User: A proline in a loop of my target, a Rid family hydrolase from Streptomycetaceae, sits against aromatic side chains of a nanobody.

Target: MTDITRIDPAELHPTSGYAHITVVEAGRTAHLAGQCPLDADEKLVGAGDLDAQIDQVVANALTALAAIGIGPERVVRSVVYVVGDRSEVLAGAWHRLAASPLAPALTTASTLLGVAALGYTGQLVEIDLTAALPG

Starting nanobody: QVQLQESGGGLVQPGGSLRLSCAASGRDFSNDFMSWFRQAPGKEREFVAVATSEGGLTFYADSVQGRFTVSRDDAKNTVYLQMNSLKPEDTAVYYCAILALYKRKGARWYWGQGTQVTVSA

Computed backbone of the complex, before any changes:
């Protein structure tokens, strides 16, 4: 039984693994705080190292999802923030996330943004996830 | 000092099955995420499956959902991947990967050397 539907209208461009539209049946929704590349003491992991920061964000996102009893396949909306103004840097971040255990979260309606800065000193990446809890 | 060793790869017919094992040493892995990745020729490495704990939540890539099962035996520091209903597109080098959760030092990935799985008629 599927309570999450992905829709990619033929009139829109082909996607790179994400969906144009995710439709969710009525039910409980989990809104995760933006997951940052911090350890349990709020210290940045991987200063100056985007890939290390992505790996920590993946770990934190999966930990948050597991705490509410779900996997990343329950994610219905993803927003990825990367510090930078170059598309290849953003594409690299997307590809690393899509090759990680968080990959199912990136098959949904998704946004990839370059930003000038994020909230923690030295932070290069953040992911904002919304998930649908099973009924 | 963390070491991961995969085994169980090989050549198999479409529709067949294989079971991969990954023996890990060098720390207490009971709180770590144990996972499998794969890399097909000319493609990027991709996530396959993860077990968050022994008997806990498991997650799978869409392409293997329902066909592959990840499990772990923490007493032996071993993670397994049971691969059923294998297809030619499952052909890849399969890597064991452990996401070590250091509460105060952050997460660290450890990777095995990989084991080849080839699915062909």
């Amino acid at each position: 039984m599927t309570d999450i539907t992905r829709i990619d209208p033929a009139e829109l461009h082909p996607t790179s693994g994400y969906a144009h539209i995710t439709v969710v049946e009525a039910g409980r929704t989990a809104h995760l705080a933006g997951q940052c590349p911090l350890d349990a003491d709020e210290k940045l992991v991987g200063a100056g190292d985007l890939d290390a920061q992505i790996d920590q964000v993946v770990a934190n996102a999966l930990t948050a999802l597991a705490a509410i009893g779900i996997g990343p396949e329950r994610v219905v909306r993803s927003v990825v923030y990367v510090v930078g103004d170059r598309s290849e840097v953003l594409a690299g971040a997307w590809h690393r996330l899509a090759a990680s255990p968080l990959a199912p979260a990136l098959t949904t309606a998704s946004t990839l943004l370059g930003v000038a800065a994020l909230g923690y000193t030295g932070q290069l990446v953040e992911i904002d996830l919304t998930a649908a809890l099973p009924g | 000092q963390v070491q991961l060793q995969e085994s169980g790869g090989g050549l198999v017919q479409p529709g067949g099955s294989l079971r991969l094992s990954c023996a890990a040493s060098g720390r207490d892995f009971s709180n770590d995420f144990m996972s499998w990745f794969r890399q097909a020729p000319g493609k990027e490495r991709e996530f396959v499956a993860v077990a968050t704990s022994e008997g806990g939540l498991t997650f799978y890539a869409d392409s293997v959902q329902g066909r592959f099962t990840v499990s772990r035996d923490d007493a032996k520091n071993t993670v397994y991947l049971q691969m059923n209903s294998l297809k030619p597109e499952d052909t890849a080098v399969y890597y064991c990967a452990i996401l070590a959760l250091y509460k105060r030092k952050g997460a660290r990935w450890y990777w095995g050397q990989g084991t080849q799985v080839t699915v062909s008629a």

Advisor: That is target Pro101, numbering each chain sequentially, without an antibody scheme. All structures and binding effects here are predictions, not experimental findings. Each step mutates the incumbent, the best nanobody so far, and is compared with it.

User: Could leucine in place of Phe59, glutamate in place of Lys103 and tyrosine in place of Trp109 weaken the interaction?

Advisor: Phe59 touches target Leu62, Gly71 and Pro72, Lys103 shares a backbone hydrogen bond with target Ala40, and Trp109 meets target Asp55 and Pro101. Yes, they are expected to weaken it. No reliable pose emerges to show why.

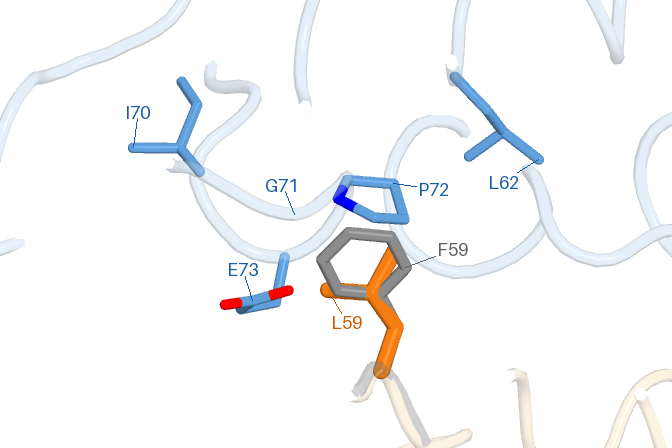
Leucine (orange) in place of Phe59 (gray), overlaid on the earlier pose near target Leu62 and Pro72 (blue). Each close-up shows one of several predicted models, with close polar atoms joined by dashes; the discussion ignores those that don't recur across predictions.

User: Predict the consequence of alanine in place of Phe33, aspartate in place of Leu101 and leucine in place of Lys103.

Advisor: The originals respectively touch target Leu62, graze Ala59 and bond to Ala40. Predicted engagement is weaker. The pose is uncertain, but alanine may leave target Leu62 uncovered.

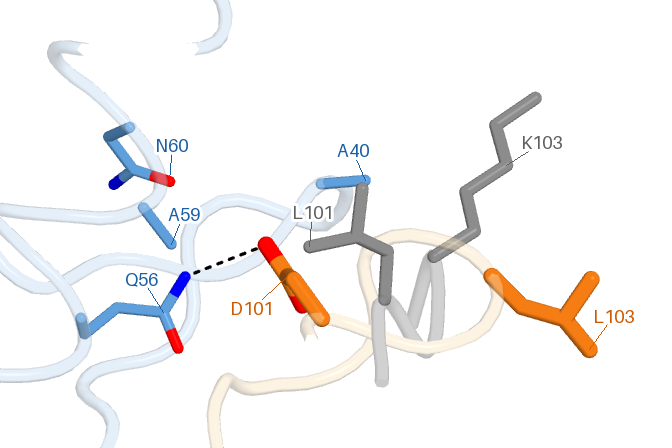
Aspartate and leucine in place of Leu101 and Lys103, near target Ala59 and Ala40.

User: For tighter predicted binding, is it worth synthesizing a variant with arginine in place of Leu57, lysine in place of Arg104 and arginine in place of Lys105?

Advisor: Leu57 rests on target Ala66, Gly69 and Ile70, Arg104 salt-bridges target Asp41, and Lys105 brushes target Asp39 and Val45. No, this variant is predicted to bind worse. Without a dependable pose, the cause stays open.

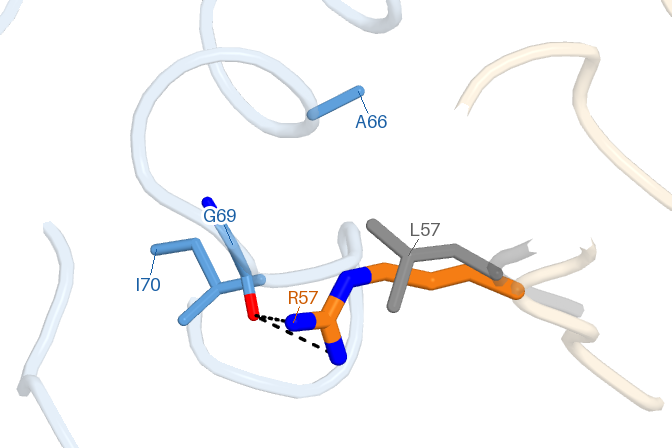
Arginine in place of Leu57, near target Ala66, Gly69 and Ile70.

User: What happens to binding with leucine in place of Phe59, phenylalanine in place of Leu99 and histidine in place of Arg108?

Advisor: Phe59 covers the target's Leu62 patch, Leu99 touches target Ala59, and Arg108 has no steady partner. Binding is expected to go down. Placement is unclear, though leucine may cover that patch less fully than a ring.

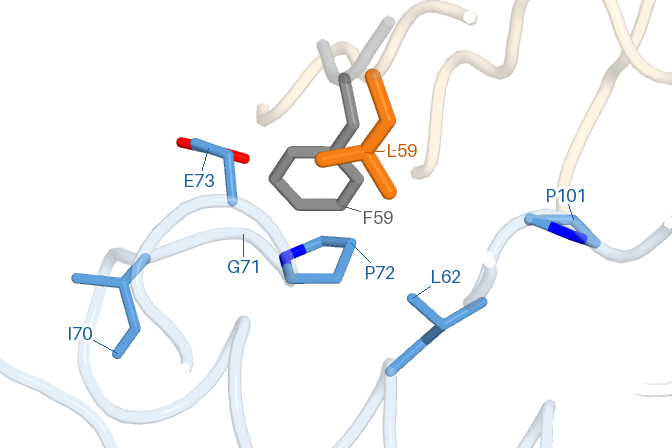
Leucine in place of Phe59, near target Leu62, Gly71 and Pro72.

User: What happens when the binder carries glycine in place of Ser35 and tyrosine in place of Trp109?

Advisor: Ser35, in CDR1, makes no lasting contact, while Trp109, in CDR3, meets target Asp55 and Pro101. Modelled binding improves greatly, making this the incumbent. Tyr109 keeps target Asp55 and Gly35 gains no partner, so contacts don't explain the improvement.

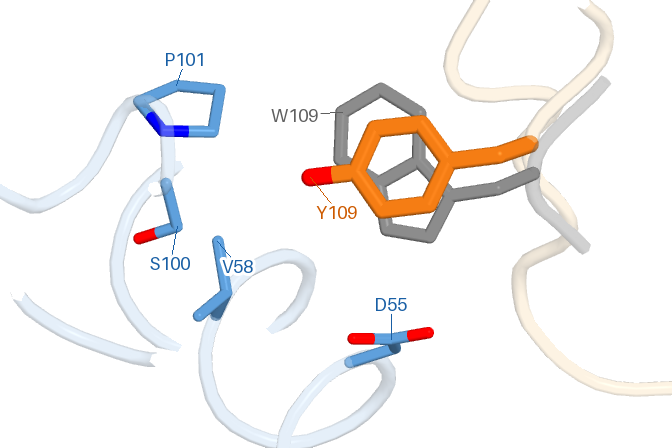
Tyrosine in place of Trp109, near target Asp55 and Pro101.

User: Should I avoid glutamine in place of Phe59, alanine in place of Lys103 and tyrosine in place of Arg104?

Advisor: Phe59 now also reaches target Pro101, and the others hold target Ala40 and Asp41. Yes, predicted binding drops sharply. The pose is unresolved, but losing a hydrophobic ring and a salt bridge could both matter.

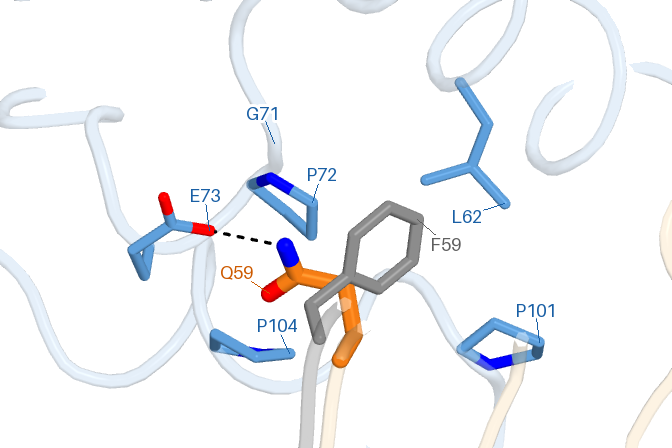
Glutamine in place of Phe59, near target Leu62, Pro72 and Pro101.

User: Could valine in place of Thr52, arginine in place of Leu101 and aspartate in place of Tyr102 weaken the interaction?

Advisor: Of these, only Leu101 reaches the target, grazing Ala59 and Thr63. Weakening is unlikely; the mutations are predicted to strengthen it, and they join the incumbent. Arg101 hydrogen-bonds to target Thr63, Val52 brushes target Ala66, and Asp102 stays unpartnered. Arginine's long reach to a helix hydroxyl may help.

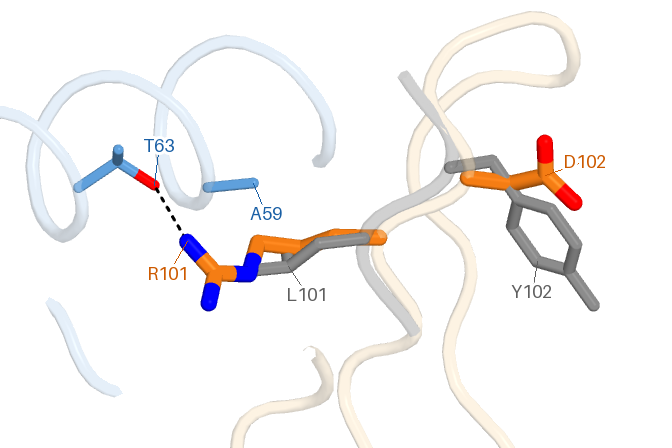
Arginine and aspartate in place of Leu101 and Tyr102, near target Ala59 and Thr63.

User: Predict the consequence of asparagine in place of Leu57, alanine in place of Gly106 and arginine in place of Tyr109.

Advisor: Leu57 lies against the target's Gly69 loop, Gly106 skims target Val45 and Gln56, and Tyr109 now meets target Asp55 and Pro101. Engagement is expected to be much weaker. No pose is trustworthy, but polar replacements may sacrifice packing.

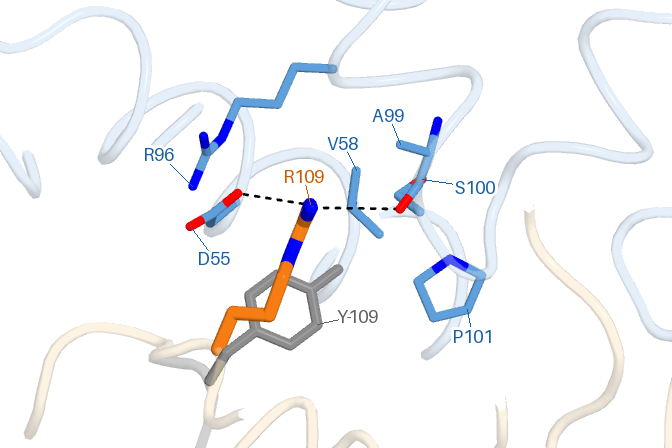
Arginine in place of Tyr109, near target Asp55 and Pro101.

User: Is a variant with leucine in place of Phe59 and tyrosine in place of Arg101 worth synthesizing?

Advisor: Phe59 covers the target's Leu62 patch, and Arg101 bonds to target Thr63. No, it is predicted to bind far worse. Both interactions may suffer, though the geometry is uncertain.

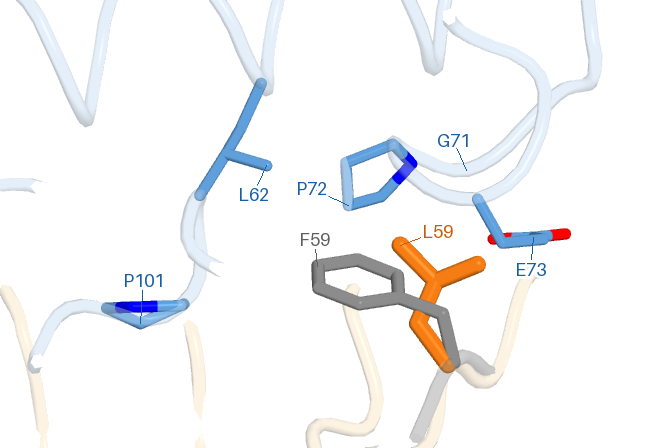
Leucine in place of Phe59, overlaid on the earlier pose near target Leu62 and Pro101.

User: What happens to binding with tyrosine in place of Leu57 and isoleucine in place of Leu99?

Advisor: Leu57 touches target Ala66, Gly69 and Ile70, and Leu99 touches target Ala59. Computed binding stays about level, so the incumbent remains. Tyr57 hydrogen-bonds to target Glu73 and the Gly71 backbone, while Ile99 only grazes the surface. Gains and losses may cancel.

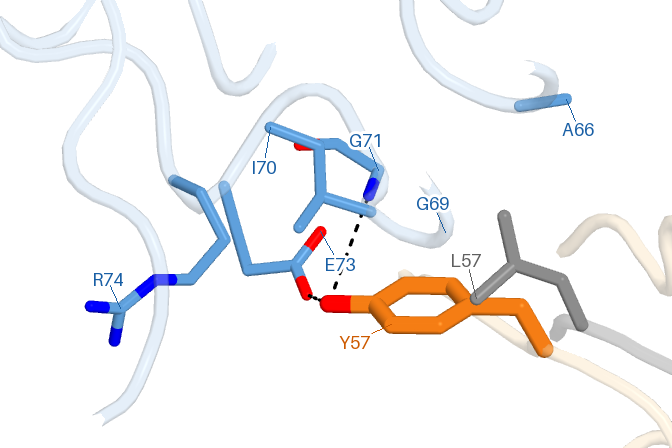
Tyrosine in place of Leu57, near target Gly71 and Glu73.

User: What happens when the binder carries lysine in place of Gly55, alanine in place of Leu57 and phenylalanine in place of Tyr109?

Advisor: Gly55 lacks a steady partner, Leu57 meets the target's Gly69 loop, and Tyr109 meets target Asp55 and Pro101. Modelled binding deteriorates badly. There is no clear pose, but alanine may be too short to reach that loop.

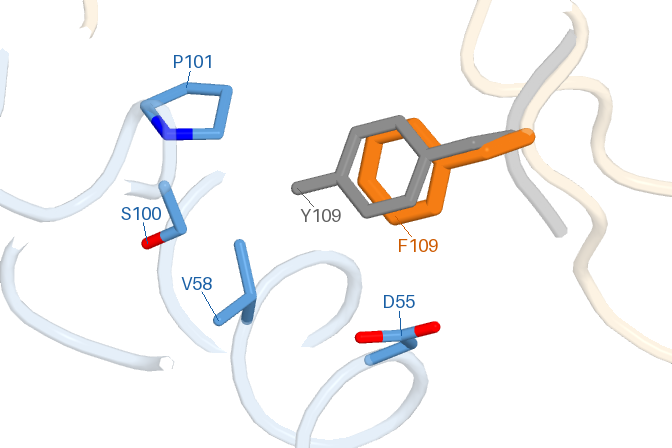
Phenylalanine in place of Tyr109, overlaid on the earlier pose near target Asp55 and Pro101.

User: Should I avoid histidine in place of Leu57, leucine in place of Phe59 and glutamate in place of Leu99?

Advisor: The originals cover the target's Gly69 loop, Leu62 patch and Ala59, respectively. Yes, together they cut predicted binding steeply. Placement is unreliable, though burying glutamate against nonpolar Ala59 could be costly.

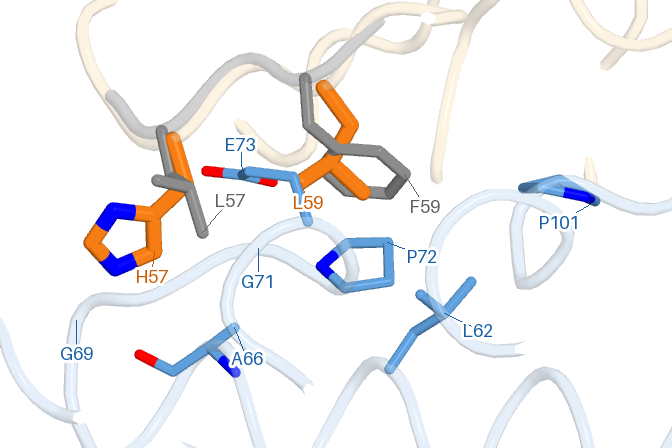
Histidine and leucine in place of Leu57 and Phe59, overlaid on the earlier pose near target Gly69 and Leu62.

User: Could leucine in place of Phe33, threonine in place of Arg104 and isoleucine in place of Tyr109 weaken the interaction?

Advisor: Phe33 touches target Leu62, Arg104 now only skims target Asp39 and Asp41, and Tyr109 meets target Asp55 and Pro101. Yes, they are expected to weaken it greatly. No pose is convincing, but branched chains may substitute poorly for flat rings.

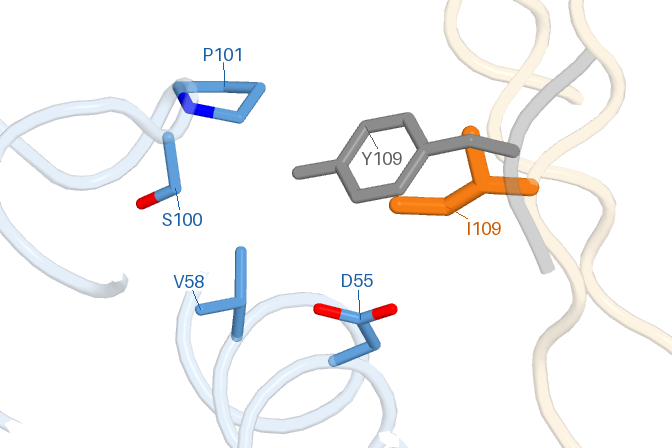
Isoleucine in place of Tyr109, near target Asp55 and Pro101.

User: Predict the consequence of glycine in place of Phe33, lysine in place of Arg101 and proline in place of Ala107.

Advisor: Phe33 touches target Leu62, Arg101 bonds to target Thr63, and Ala107's backbone bonds to target Gln56. Computed engagement is far weaker. The structure is uncertain, but glycine removes a side chain, and proline, rigid and lacking an amide hydrogen, could disrupt backbone bonding.

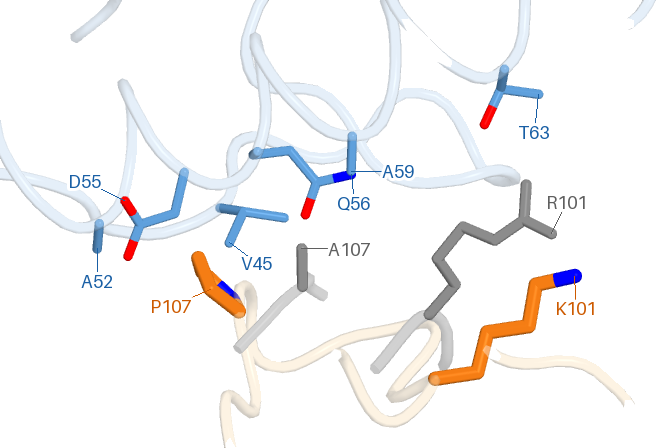
Lysine and proline in place of Arg101 and Ala107, overlaid on the earlier pose near target Thr63 and Gln56.

User: Is it worth synthesizing a variant with tryptophan in place of Leu57, valine in place of Phe59 and glutamate in place of Arg104?

Advisor: The originals respectively meet the target's Gly69 loop, its Leu62 patch and, faintly, Asp39 and Asp41. No, this is expected to bind much worse. Trp57 bonds to target Gly69's backbone, while Glu104 finds no partner. Val59 touches target Pro72 and Pro104 but loses Leu62, Gly71 and Pro101, which may outweigh the new bond.

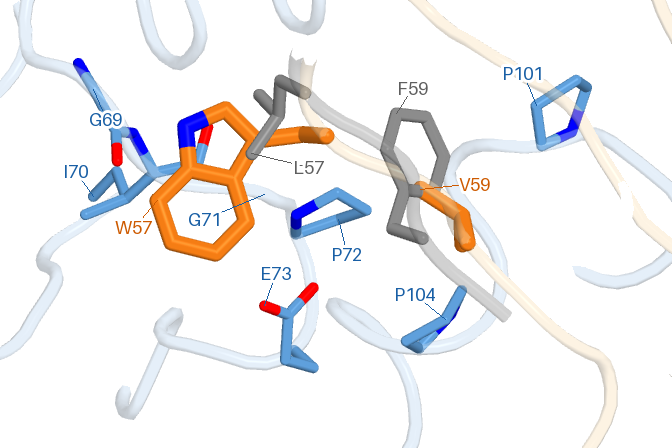
Tryptophan and valine in place of Leu57 and Phe59, near target Gly69 and Pro72.

User: What happens to binding with glycine in place of Val50, histidine in place of Leu57 and glutamate in place of Lys105?

Advisor: Val50 touches target Pro101, Leu57 meets the target's Gly69 loop, and Lys105 now lacks a partner. Predicted binding goes up greatly, and this becomes the incumbent. His57 hydrogen-bonds to target Glu73 and the Gly71 backbone, and Glu105 brushes target Val45. Gly50 loses contact but may make room, since binder Phe33 now reaches target Pro101 and binder Val52 settles onto target Leu62 and Ala66. Tyr57 bonds similarly without a net gain, and His57 also appears in a losing combination, so histidine alone cannot take the credit.

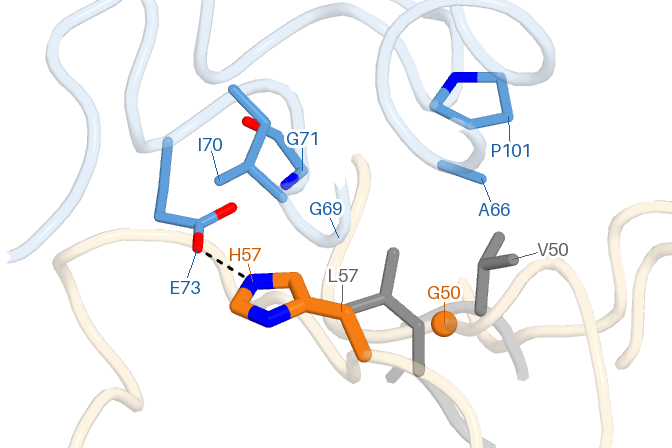
Glycine and histidine in place of Val50 and Leu57, near target Pro101, Gly71 and Glu73.

User: What happens when the binder carries tryptophan in place of Val52, glutamine in place of Arg101 and tyrosine in place of Ala107?

Advisor: Val52 touches target Leu62 and Ala66, Arg101 now bonds to target Asn60, Thr63 and Ala59's backbone, and Ala107 holds target Gln56. Binding is expected to deteriorate severely. The pose is unresolved, but bulky rings may crowd the helix, and glutamine may fall short of it.

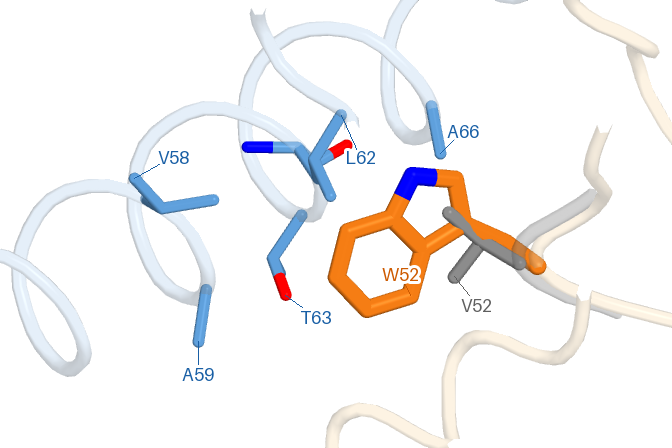
Tryptophan in place of Val52, overlaid on the earlier pose near target Leu62 and Ala66.

User: Which design is best overall?

Advisor: The incumbent carrying Gly35, Gly50, Val52, His57, Arg101, Asp102, Glu105 and Tyr109, which is predicted to bind far better than the start: QVQLQESGGGLVQPGGSLRLSCAASGRDFSNDFMGWFRQAPGKEREFVAGAVSEGGHTFYADSVQGRFTVSRDDAKNTVYLQMNSLKPEDTAVYYCAILARDKREGARYYWGQGTQVTVSA

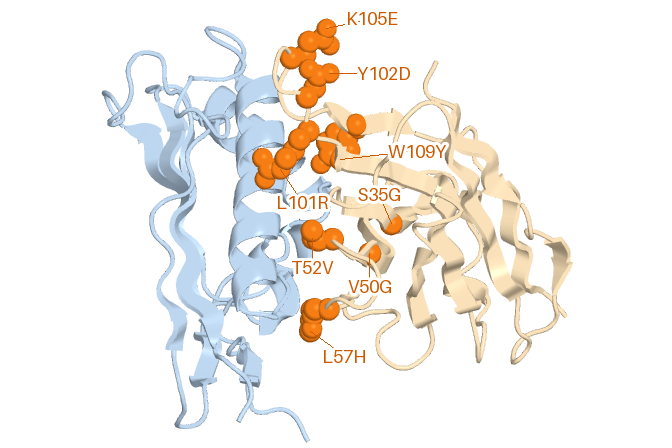
The final complex, with the target pale blue, the binder pale orange and mutated side chains as orange spheres.

User: What does this target want from a binder?

Advisor: The predictions favor aromatic cover over target Leu62 and Pro101, shared among binder Phe33, Phe37, Phe47, Phe59 and Tyr109. Along the target helix, they favor modest nonpolar side chains at binder positions 52, 99 and 107, plus a long hydrogen-bond donor, binder Arg101, for target Asn60 and Thr63. At binder position 57, they favor a polar ring reaching target Gly71 and Glu73, at least alongside binder Gly50 and Glu105.

They disfavor combinations that remove the rings at binder positions 33, 59 or 109, replace Arg101, or put bulky residues at 52 and 107. Because the mutations always come in groups, each single-position preference remains an inference.